Researcher: A tyrosine amid acidic helices marks this site on bacterial 7,8-dihydroneopterin aldolase. The target is: MSFDINISGIEAFGKHGIYQSEKNNEQKFLIDIFITIEKLREDNIDNTINYENLVDDSIALVQNESFDLIETLSQKIGKYIIEKYSNLEAFNLKYVKITIHKPETSLSNRTENISVTYHEQLK
The starting antibody Fv is: VH: QVQLVETGGGLVQPGGSLRLSCEASEINFKYAFLTWVRQAPGKGLEWVSLIYSSGNTALSDSLKGRFTVSRDNSKNTMNLEMNSLRAGDTAVYYCARASIELLFAMDVWGQGTTVTVSS VL: AIQLTQSPSSLSASVGDRVTITCQATHDIRSNLNWYQQKPGKAPKLLIYDASSLHTGVPSRFSGSGFGTTFTFTISSLQPEDIATYFCHQERGNRSIFGPGTKVEIK

Modeller: That is the target's Y80. Numbering is sequential along each chain, and antibody residues are called heavy-chain or light-chain. Every structure and effect on binding here is computed rather than measured.

Researcher: Heavy-chain Y52 rests against target N53 and hydrogen-bonds to K84. Does Y52R tend to improve or spoil binding?

Modeller: It improves predicted binding greatly, and this mutant becomes the incumbent, the design to beat. Arginine lies against target N53 and D56 and forms a salt bridge with D57. Its positive charge probably suits this acidic patch.

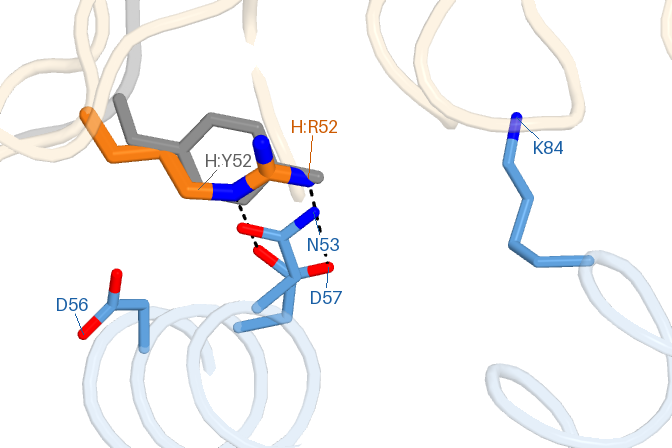
Heavy-chain Y52R, old side chain gray and new orange, with target N53, D56, D57 and K84 in blue. Here and below, any dashes link polar atoms that lie close in one sampled model; the text counts only contacts that most of the models share.

Researcher: Heavy-chain I100 touches target D57, A60, L61, N64 and Y80. Does I100V improve complementarity?

Modeller: Yes, modelled binding improves, and the replacement is kept. Valine retains those contacts except N64, which now hydrogen-bonds to heavy-chain E101. The smaller side chain may fit more comfortably between the helices.

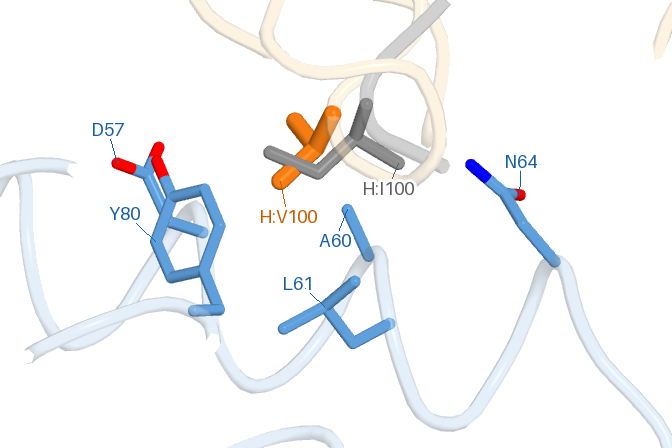
Heavy-chain I100V with target D57, A60, L61, N64 and Y80.

Researcher: Heavy-chain R52 meets target N53, D56 and D57. Is R52K likely to be harmful?

Modeller: Yes, it is predicted to be, so arginine stays. Lysine keeps the salt bridge to target D57, touches D56 and hydrogen-bonds to N53. Charge alone seems insufficient; arginine's broad, flat tip may fit better.

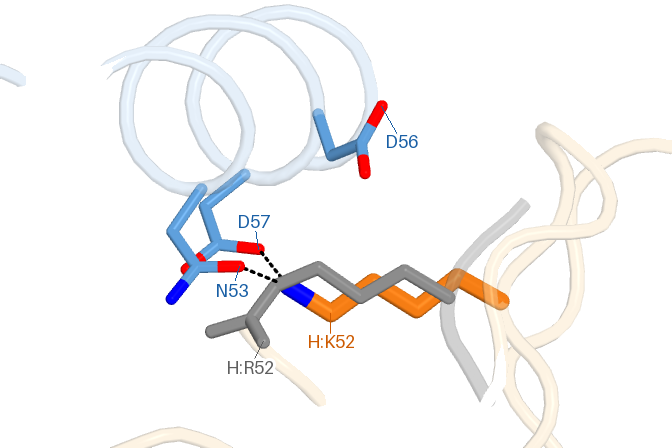
Heavy-chain R52K with target N53, D56 and D57.

Researcher: Heavy-chain S54 hydrogen-bonds to target D56, while heavy-chain E101 bonds to target N64 and touches E65. Do S54K and E101T together tighten or loosen the complex?

Modeller: They loosen the modelled complex and are dropped. Lysine still touches target D56 and threonine E65, but both hydrogen bonds disappear. Either loss could be responsible.

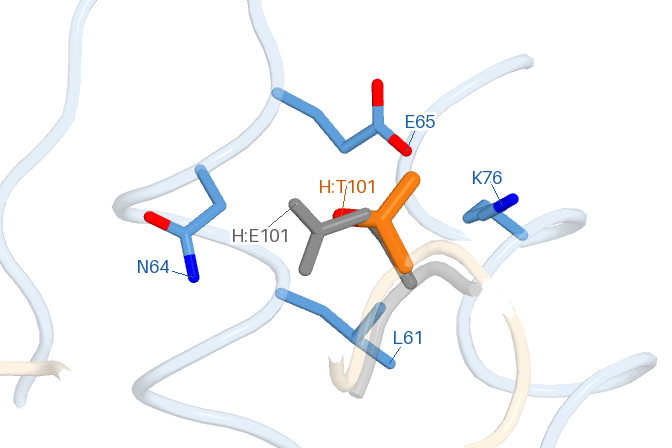
Heavy-chain E101T with target L61, N64, E65 and K76.

Researcher: Light-chain R30 forms a salt bridge with target E83 and touches S86; light-chain N32 hydrogen-bonds to target E83 and K84. Claim: R30H with N32Y beats the incumbent. Agree or disagree?

Modeller: Disagree; it is predicted to bind far worse. Both new residues only graze target E83, and histidine also brushes N87. Losing the polar network probably matters, though the replacements' effects cannot be separated.

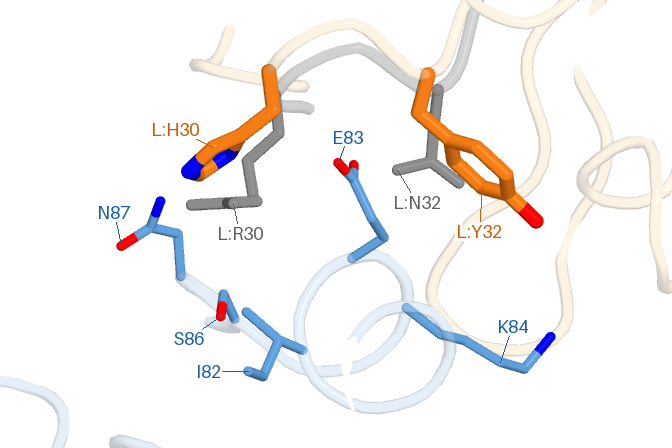
Light-chain R30H and N32Y with target I82, E83, K84, S86 and N87.

Researcher: Heavy-chain V100 contacts target D57, A60, L61 and Y80, and light-chain N32 holds target E83 and K84. So if I introduce V100I and N32A, does binding go down?

Modeller: Yes, predicted binding drops. Isoleucine reaches target N64 again, heavy-chain E101 loses its bond there, and alanine scarcely meets target E83. Isoleucine already compares poorly with valine, so alanine's share is uncertain.

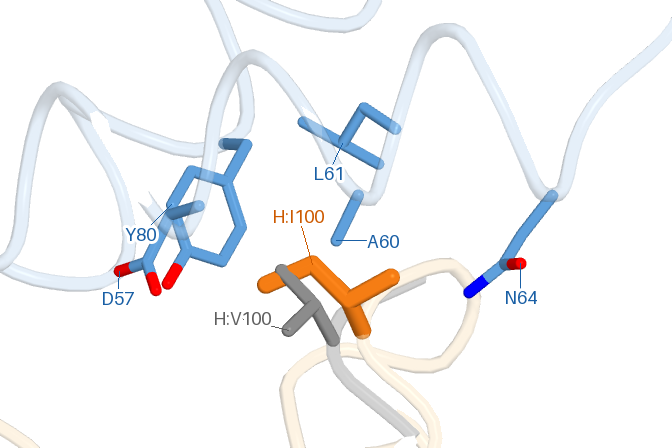
Heavy-chain V100I with target D57, A60, L61, N64 and Y80.

Researcher: Heavy-chain F33 covers target D56, D57 and A60; heavy-chain F104 lies against target D57 and Y80. Would F33N with F104Y improve or spoil binding?

Modeller: The pair badly spoils predicted binding. Asparagine hardly reaches target D57, while tyrosine hydrogen-bonds to it but leaves Y80. The new bond apparently cannot repay the lost aromatic packing, though neither replacement is tested alone.

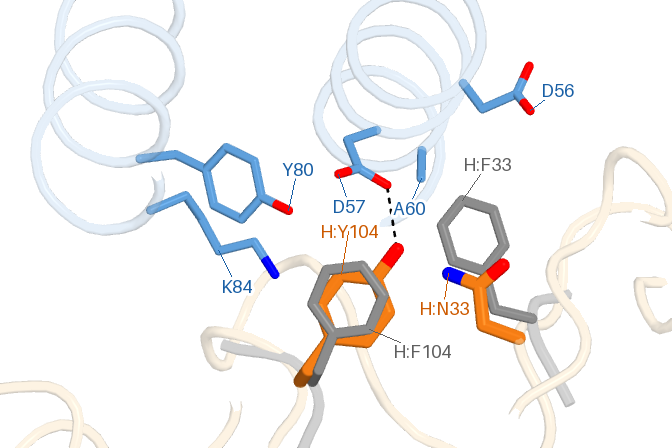
Heavy-chain F33N and F104Y with target D56, D57, A60, Y80 and K84.

Researcher: Light-chain D28 touches and hydrogen-bonds to target N87. Does D28E improve the fit?

Modeller: No, computed binding is about unchanged, and the incumbent stays. The longer glutamate touches target N87 without the hydrogen bond, suggesting that bond contributes little.

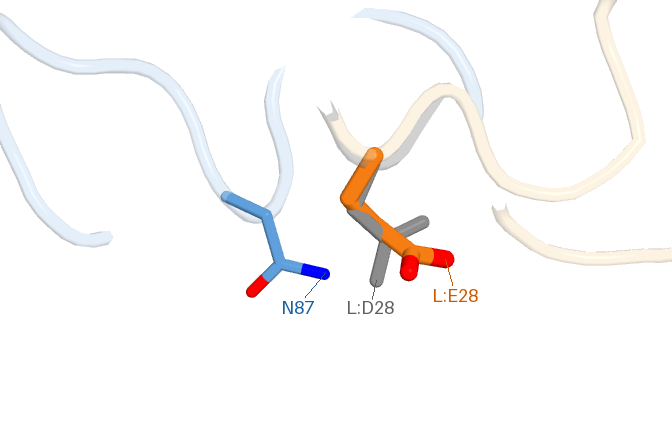
Light-chain D28E with target N87.

Researcher: Heavy-chain R52 pairs with target D57 and leans on N53 and D56. Is the reversal, R52Y, likely to hurt?

Modeller: Yes, the predicted loss is large. Tyrosine touches and hydrogen-bonds to target N53 but gives up D56 and the D57 salt bridge, supporting the inference that this position needs positive charge.

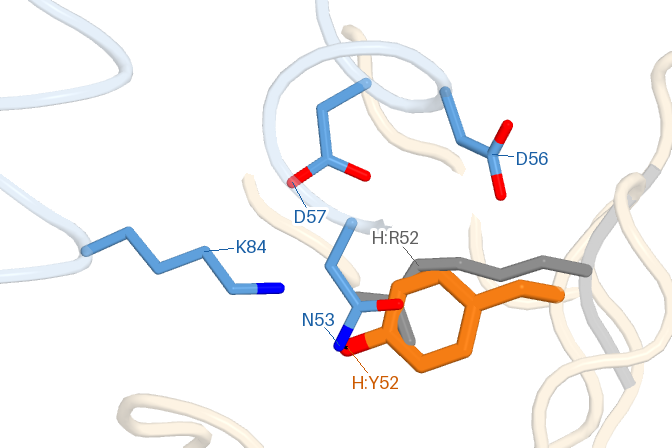
Heavy-chain R52Y with target N53, D56, D57 and K84.

Researcher: Heavy-chain N56 hydrogen-bonds to target E52 and N53, and light-chain D28 to target N87. Do N56F and D28P tighten or loosen the complex?

Modeller: They loosen it greatly in the prediction. The antibody cannot be placed reliably, so contacts offer no explanation. Phenylalanine lacks asparagine's polar groups and proline constrains a loop; either might contribute.

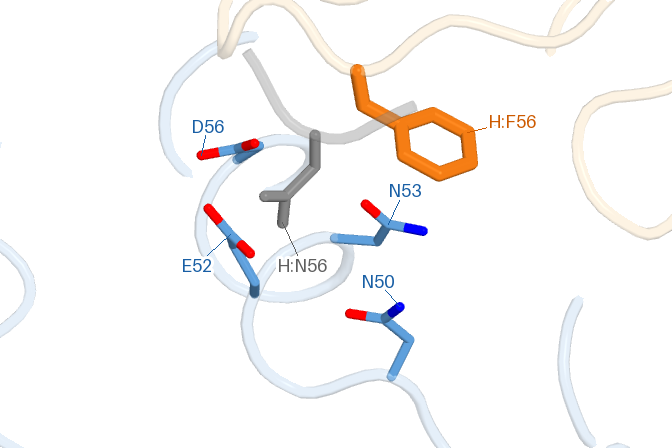
Heavy-chain N56F with target N50, E52, N53 and D56.

Researcher: Heavy-chain E101 contacts target N64 and E65; light-chain N32 bonds to target E83 and K84. Suppose I claim E101D with N32A binds better than the incumbent.

Modeller: I disagree; it is expected to bind worse. Aspartate keeps the bond to target N64 but puts negative charge near E65, while alanine bonds to E83 only through its backbone. Repulsion, lost side-chain bonds or both could explain it.

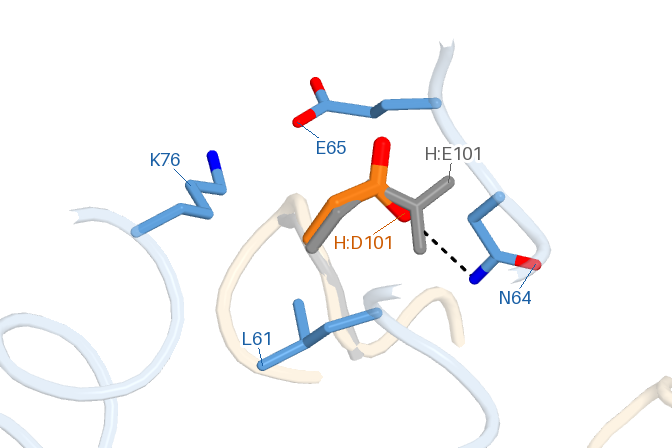
Heavy-chain E101D with target L61, N64, E65 and K76.

Researcher: Heavy-chain N28 only brushes target Q63, while light-chain N32 has those bonds to target E83 and K84. If I introduce N28D and N32R, does binding fall?

Modeller: Yes, predicted binding falls sharply. The antibody shifts, neither new residue keeps a stable contact, and light-chain R92 loses bonds to the target backbone. Arginine may be too bulky here, but its effect is not isolated.

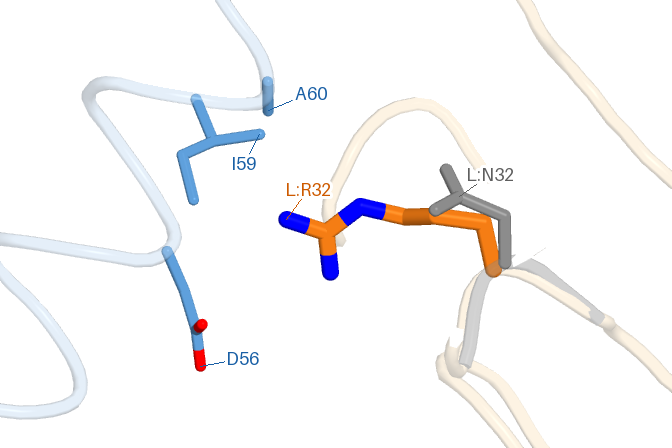
Light-chain N32R, with the incumbent laid onto the mutant's pose, and target D56, I59 and A60.

Researcher: Heavy-chain E101 bonds to target N64 and touches E65; light-chain N94 just grazes target N53. Do E101A and N94E tend to help or spoil binding?

Modeller: They help predicted binding, and both are carried forward. Alanine nestles against target L61 and E65, and glutamate hydrogen-bonds to N53 and Y85. Removing an acid beside E65 may help, as may the new bonds; neither replacement earns sole credit.

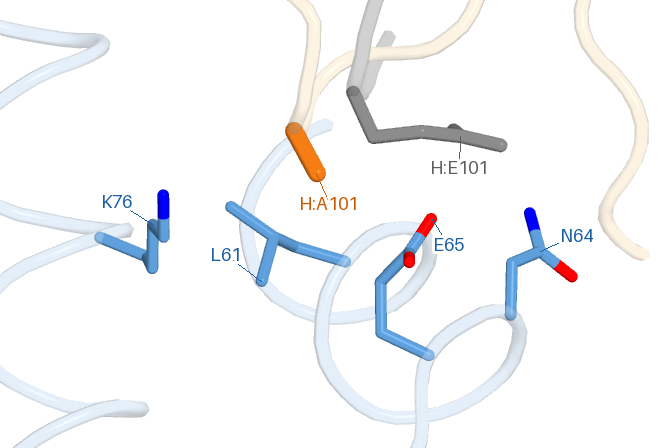
Heavy-chain E101A with target L61, N64, E65 and K76.

Researcher: Light-chain D28 now only skims target N87. Does D28S improve complementarity?

Modeller: No, modelled binding holds about steady, so aspartate stays. Serine also just skims target N87, suggesting a peripheral position.

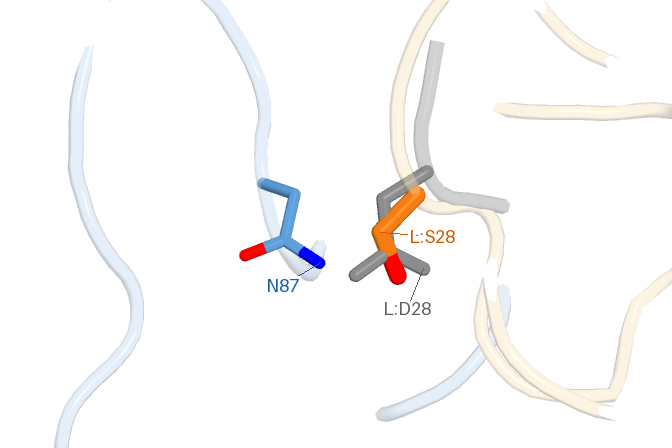
Light-chain D28S with target N87.

Researcher: Which design comes out best?

Modeller: The one with heavy-chain Y52R, I100V and E101A and light-chain N94E. It has a confidently modelled interface and is predicted to bind far better than the start.
Its sequence is: VH: QVQLVETGGGLVQPGGSLRLSCEASEINFKYAFLTWVRQAPGKGLEWVSLIRSSGNTALSDSLKGRFTVSRDNSKNTMNLEMNSLRAGDTAVYYCARASVALLFAMDVWGQGTTVTVSS VL: AIQLTQSPSSLSASVGDRVTITCQATHDIRSNLNWYQQKPGKAPKLLIYDASSLHTGVPSRFSGSGFGTTFTFTISSLQPEDIATYFCHQERGERSIFGPGTKVEIK

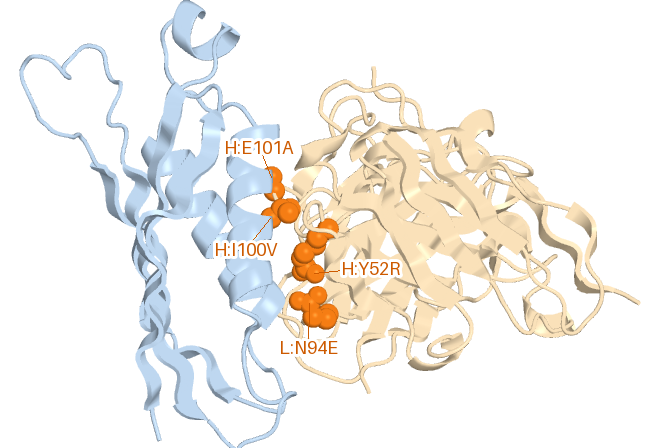
The final complex, target pale blue and antibody pale orange, with side chains that differ from the start as orange spheres.

Researcher: What does this target want from a binder?

Modeller: The clearest predictions favor arginine at heavy-chain 52, facing target D56 and D57, and compact valine at heavy-chain 100, against target L61 and Y80.

Paired replacements suggest the rest less certainly: aromatic packing from heavy-chain F33 and F104, small hydrogen-bonding residues at heavy-chain 54 and 56, and light-chain R30 and N32 to supply a salt bridge and hydrogen bonding at target E83. They also favor alanine at heavy-chain 101 together with glutamate at light-chain 94. Light-chain 28 tolerates glutamate or serine.

The predictions argue against lysine or tyrosine at heavy-chain 52, the bulkier isoleucine at heavy-chain 100, and combinations that strip away aromatic packing or the polar network around target E83.